A surface that mixes exposed hydrocarbon with charged groups poses a chemical problem: a binder must cover the nonpolar side chains without stranding the charges away from water. The site studied here, a largely helical face of an antitoxin SocA-like Panacea domain-containing protein from Alphaproteobacteria, was such a surface. All structures and binding effects were predicted by computer, and none was measured.

The target sequence was: MPNHKAVAIANEFLKLRADNTWPRQMYIQKLCHIANGWMLAVSGQPLIEEVPEAWDNGPVFRSIWKHIKEYGYRGQYNTLMDPDNQNVVEEQLTDDEKQVIKHVWDKYGHLSAAKLSQLTHEPNTPWEKAYFNKGRNSPLDLDDIKNHYIDLAMAGRAGV

The starting binder, a nanobody, was: DVQLQESGGGSVQAGGSLTLSCTASGLINLFHIMGWYRQAPGKERELIATILYSGRAKYKDSVQGRFIITRDNTGDNTKSTVTLQMNRLKPEDTAVYYCNTDDILTLEETWGQGTRVTVSS

Backbone model:
């Protein structure tokens, strides 16, 4: 079960979005967090190699934020390109990983920004625990993320 | 498109053990949770054990510690087999046992035909 760069997973959502308008970073960040959480729950392994941090506006993968700050979005679909070779940052995904990303996009990718904030900022979320117990910008606990999505799965409904 | 085949039911004396098996075939993916329900005569069907694709399991209190659910998945997403090992069986475990699969995102369910378990005192 490979762990992928957060930027590569962000690009999977940006490619599915397939839109030439300027992406909202926090929207992409939240989709990546949700996909990582579901992958943890259903497979037992993370999708993304880094742990997100509890920022004021939700969970953030720092490498995505840093890439956007330093290089911006590029190309027809406003993706995250490697500055050294001008290619979209991509990694080889398994069929299971592609399926998780596609299902997360289908379920969550058309929700409002307010709804995605609600899902990632609700009381008793892994973000809330990190933010209030450890402070601003602290890393989320991977076991908290995993258990949160396991609880959603076993309650008989996907997290919405 | 998912099809379930159950086996392993039968009769046993109290204190005995049985193993139930359920094979799900078709398009099985990471989001298919599987589990066992049972229905005793005159009672409602009740969920007794569930298991995620990862193998993480949850049990109803009345079977916790006596029943063990396990799951084996093929890597091509065409087959999953779930096994329920039932130990220290009691007469109140007498029921028809149903295998179930549920897509946790779409909420589509598939049910097995049921297999009877009888525990005599």

Residues were numbered sequentially along each chain, without an antibody numbering scheme. Each variant was made from, and compared with, the best design up to that point, called the working design.

The first variant changed L to K at position 52 of the binder's CDR2, where leucine lay against target I150 and M154. Predicted affinity fell sharply, and the edit was dropped. No reliable bound arrangement emerged, probably because a charged amine is costly to bury against nonpolar side chains.

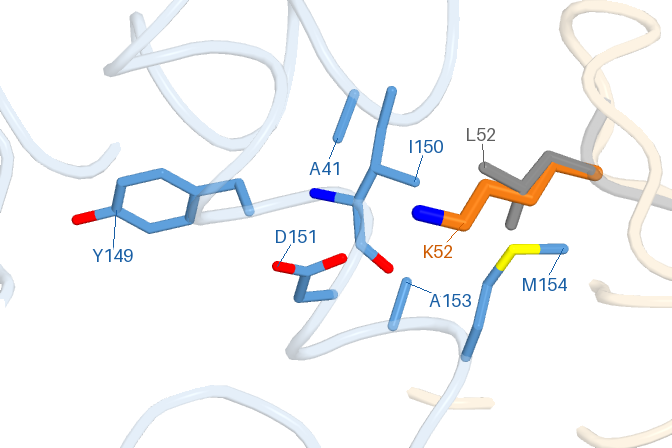
L to K at position 52, laid onto the earlier pose near target I150 and M154, with the old side chain gray, the new one orange and target residues blue. Throughout, dashed lines are the polar contacts of just the one model drawn; the description keeps to bonds found in a majority of the models.

In CDR1, F to L at position 31 replaced a ring touching target W38, V42, V100 and H103. Following this edit, the binder was predicted to bind more strongly, and it became the working design. Leucine retained V100 and H103, while the neighboring binder L30 gained V100. The smaller side chain may have let the loop settle differently.

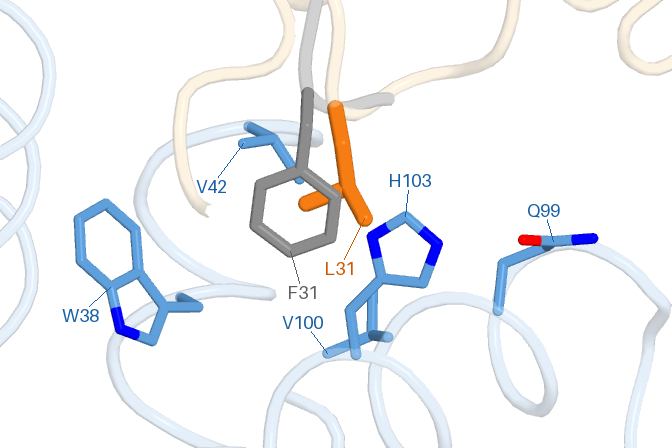
F to L at position 31, near target W38, V42, V100 and H103.

Two CDR3 edits came together, D to Y at position 102 and L to S at position 105. The aspartate had formed a salt bridge with target R157, and the leucine had touched W38, H103 and K107. Following these edits, the modelled complex was far more stable, and both were kept. Y102 rested against target G156 and R157, and S105 against H103. CDR1 gained contacts with target M39 and Q99, although binder D103 lost its hydrogen bond to H103. A ring lying along arginine may have been worth more than an exposed ion pair, but neither edit was tested alone.

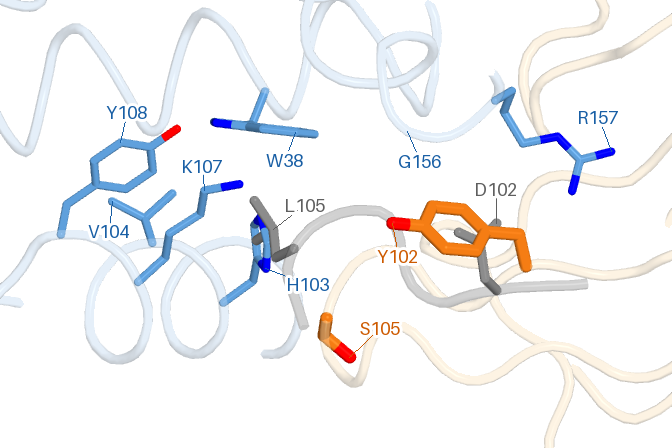
D to Y at position 102 and L to S at position 105, near target W38, H103, G156 and R157.

The edit L to I at position 30 altered a CDR1 side chain seated among target M39, V42, D96 and V100. In this variant, the predicted interaction was preserved, and the working design stood. Isoleucine exchanged V100 for S43, suggesting that either isomer could cover this mostly nonpolar patch.

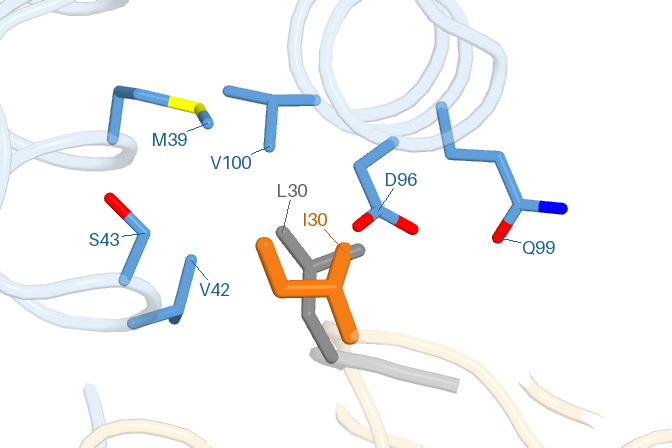
L to I at position 30, near target M39, V42, S43 and V100.

In CDR2, Y to S at position 53 removed a ring that only grazed target V42 and D96. The model indicated a weaker interface, so tyrosine stayed. Serine still brushed V42, and such marginal contacts did not explain the loss.

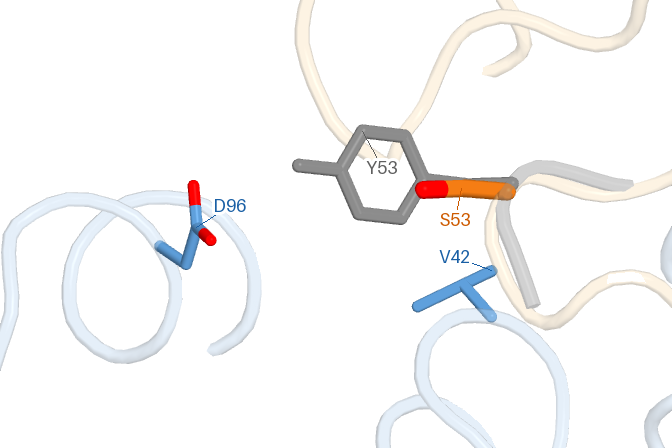
Y to S at position 53, near target V42 and D96.

Another CDR2 variant combined L to E at position 52 with R to E at position 56. The leucine had covered target I150 and M154, while the arginine had touched I150 and hydrogen-bonded to N147. The complex was predicted to hold far less tightly than that of the working design, and both edits were discarded. No dependable placement was found. Charge at position 52 was again a plausible cause, though the second glutamate may have contributed.

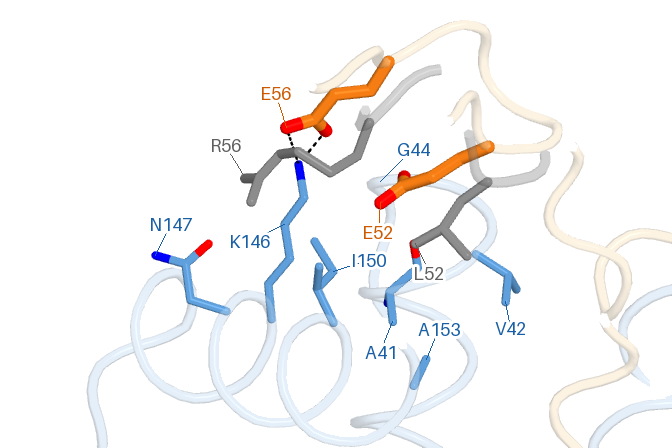
L to E at position 52 and R to E at position 56, near target N147 and I150.

Next, K to R at position 58 of CDR2 accompanied Y to D at position 102. The lysine had paired with target D151 and touched M154 and V160, and the tyrosine had lain along G156 and R157. Predicted affinity went down, and the pair was rejected. R58 kept D151 and M154 but lost V160, while D102 regained its salt bridge to R157. Restoring that ion pair apparently did not offset what the variant gave up.

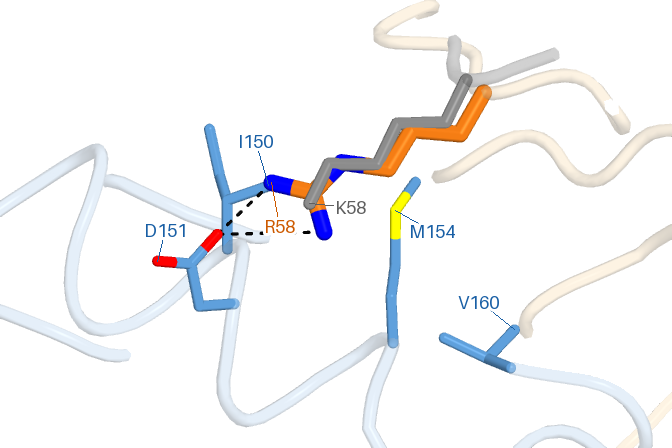
K to R at position 58, near target D151, M154 and V160.

A further variant paired L to F at position 31 with T to V at position 50 in CDR2. The leucine then touched target Q99 and H103, and the threonine M154 and V160. Following these edits, the binder was expected to bind about as strongly as before, and neither was adopted. F31 additionally reached W38, V42 and V100, while V50 kept only M154, and binder L30 lost V100. Gains and losses may have cancelled.

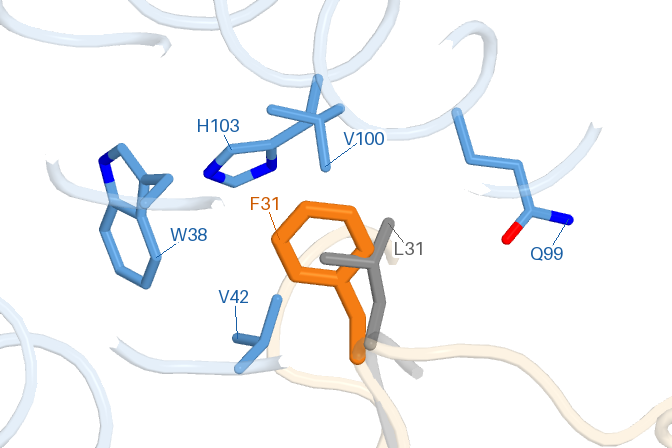
L to F at position 31, near target W38, V42, Q99, V100 and H103.

The edit L to M at position 52 put an unbranched side chain where leucine met target I150 and M154. Following it, the computed complex was less stable, and leucine was retained. Methionine reached A41 and V42 and kept M154, but left I150. Nonpolar character alone therefore seemed insufficient, with leucine's branched shape fitting better.

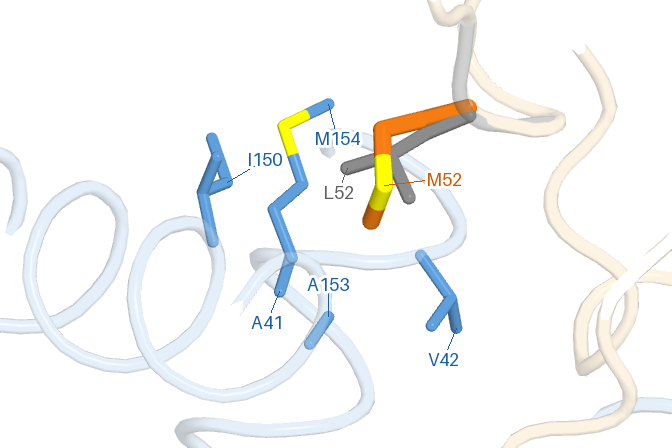
L to M at position 52, near target A41, V42, I150 and M154.

In CDR1, I to A at position 33 was combined with K to R at position 58. The isoleucine had skimmed target A153, M154 and R157, and the lysine had engaged D151, M154 and V160. In this variant, the predicted interaction was strengthened, and it became the working design. R58 kept all of lysine's partners, and A33 only grazed R157. Binder T50 gained a hydrogen bond to R157, and L52 reached A153. Alanine may have made room for these neighbors, although the credit could not be divided between the edits.

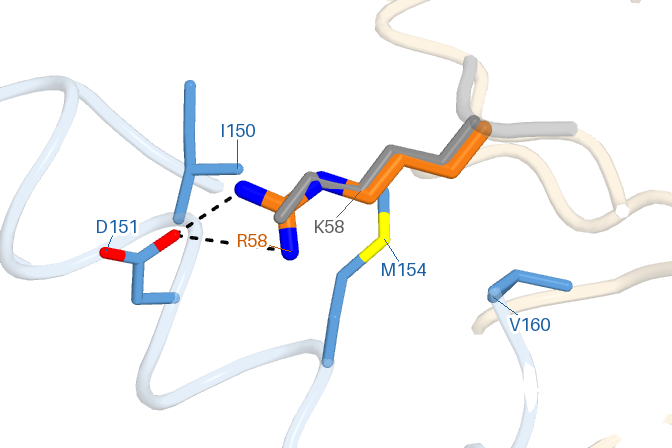
K to R at position 58, near target D151, M154 and V160.

On this background, L to I at position 30 was joined by Y to S at position 53. The leucine had contacted target M39, V42, D96 and V100, with the tyrosine at the fringe of V42 and D96. The model left the interface about as strong, and the working design was unchanged. I30 touched V42, S43 and D96, S53 skimmed V42, and binder S54 gained contact with V42. The earlier cost of serine thus seemed to depend on context.

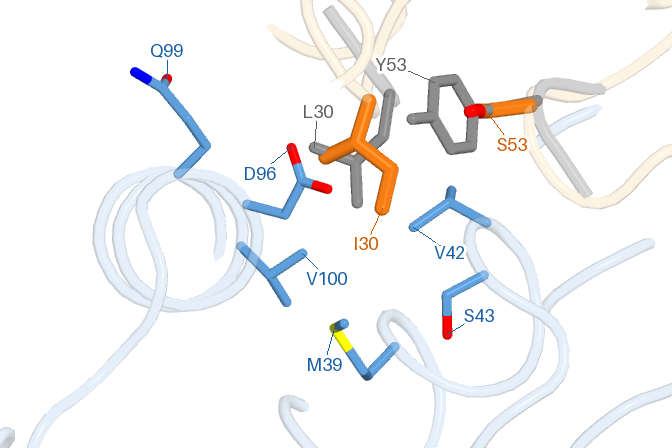
L to I at position 30 and Y to S at position 53, near target V42, S43 and D96.

The edit Y to S at position 53 was also paired with I to L at position 104 in CDR3. The tyrosine had brushed target V42 and D96, and the isoleucine had rested on W38 and A153. The complex was predicted to hold about as tightly as that of the working design, which was kept. L104 had the same partners, as suited a similar nonpolar side chain, and S54 again met V42.

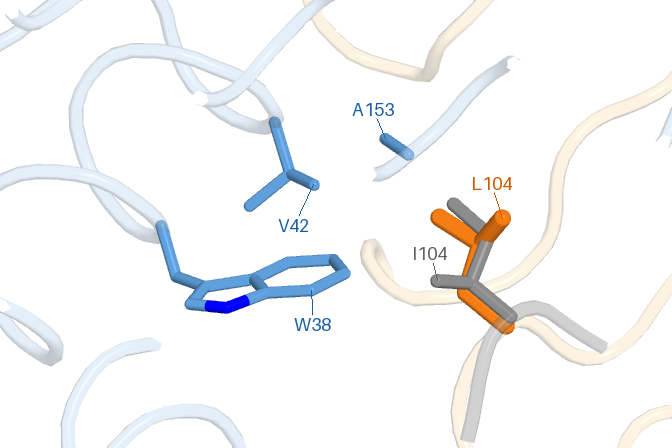
I to L at position 104, near target W38 and A153.

Two asparagines were replaced together, N to Y at position 29 in CDR1 and N to S at position 100 in CDR3. The former had touched target Q99, and the latter had hydrogen-bonded to R157. Predicted affinity dropped steeply, and both edits were abandoned. Y29 still met Q99, but S100 lost the hydrogen bond, and binder T50 and Y102 lost contacts with R157 and G156, respectively. Serine was perhaps too short to support this network, though the tyrosine could not be excluded as a cause.

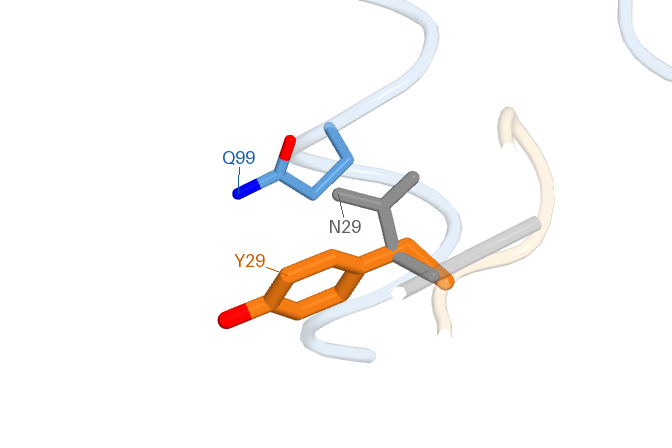
N to Y at position 29, beside target Q99.

In CDR2, R to F at position 56 came with R to M at position 58. R56 had lain against target I150, while R58 had bridged to D151 and touched M154 and V160. Following these edits, the binder was predicted to bind more weakly, so both arginines stayed. F56 covered I150 and M154, but M58 retained only M154. The added nonpolar contact probably failed to repay the lost salt bridge.

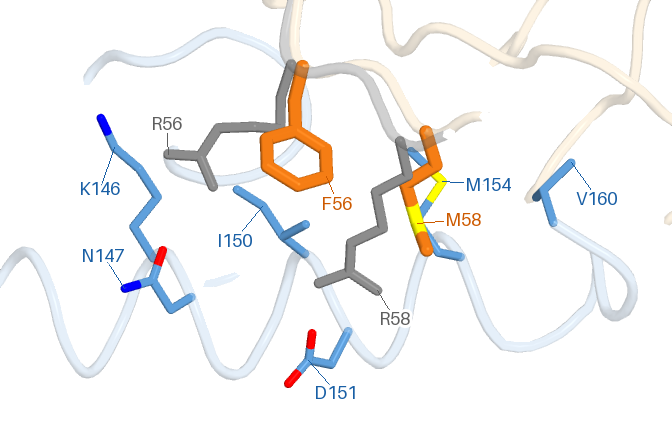
R to F at position 56 and R to M at position 58, near target I150, D151 and M154.

The edit L to K at position 30 placed a charge where leucine touched target M39, V42, D96 and V100. Following it, the modelled complex was far less stable, and the edit was rejected. No trustworthy binding geometry resulted. Despite the nearby D96, the patch was presumably too nonpolar to accommodate lysine.

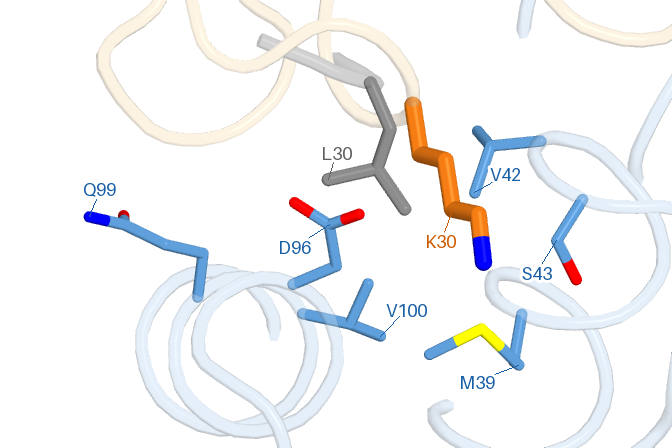
L to K at position 30, near target M39, V42, D96 and V100.

The same leucine, among target M39, V42, D96 and V100, was then changed on its own, L to I at position 30. In this variant, the computed interaction was preserved, and the working design stood. Isoleucine touched V42, S43 and D96, again suggesting that nonpolar character mattered more here than exact shape.

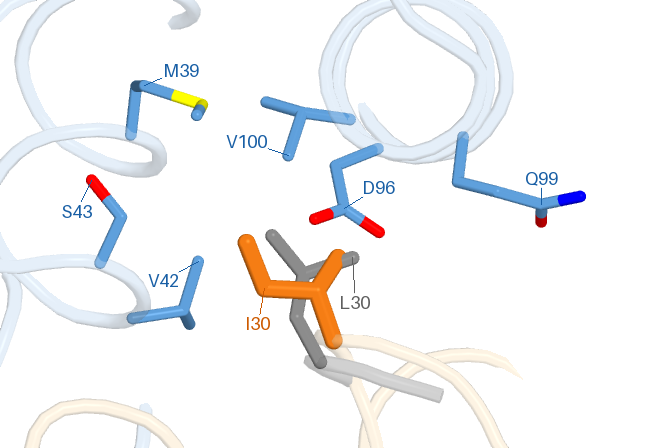
L to I at position 30, near target V42, S43 and D96.

The best design overall carried L31, A33, R58, Y102 and S105. It was predicted to bind far better than the starting nanobody, with a confidently modelled interface.

Its sequence was: DVQLQESGGGSVQAGGSLTLSCTASGLINLLHAMGWYRQAPGKERELIATILYSGRARYKDSVQGRFIITRDNTGDNTKSTVTLQMNRLKPEDTAVYYCNTYDISTLEETWGQGTRVTVSS

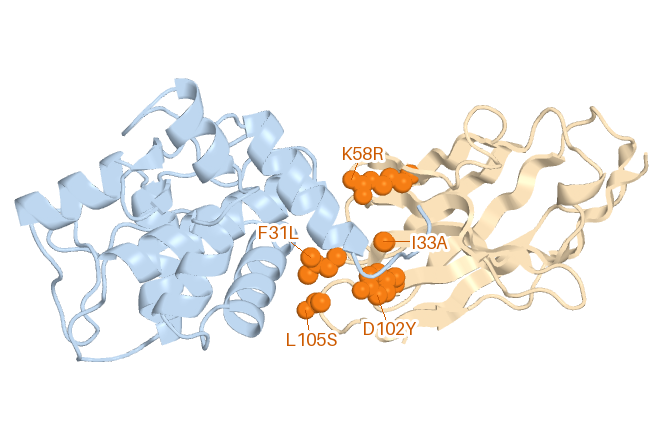
The final complex, with the target pale blue, the binder pale orange and side chains that differ from the start shown as orange spheres.

Taken together, the predictions favored a binder that covered two nonpolar patches and satisfied the charges beside them. Binder position 30 called for leucine or isoleucine against the patch around target V42, and position 52 for leucine against I150 and M154. Leucine was favored at position 31 near H103, though phenylalanine was tolerated in a later pairing, and either isoleucine or leucine served at position 104 against W38. At the margins, the favored design offered a positive side chain at position 58 to target D151 and surrounded R157 with hydrogen bonds from T50 and N100 and the ring of Y102. It also had small residues at positions 33 and 105, although these preferences all rested on paired edits. The predictions argued most clearly against charge at positions 30 and 52, and also against methionine at 52 and combinations that gave up the bonds to D151 from position 58 or to R157 from position 100.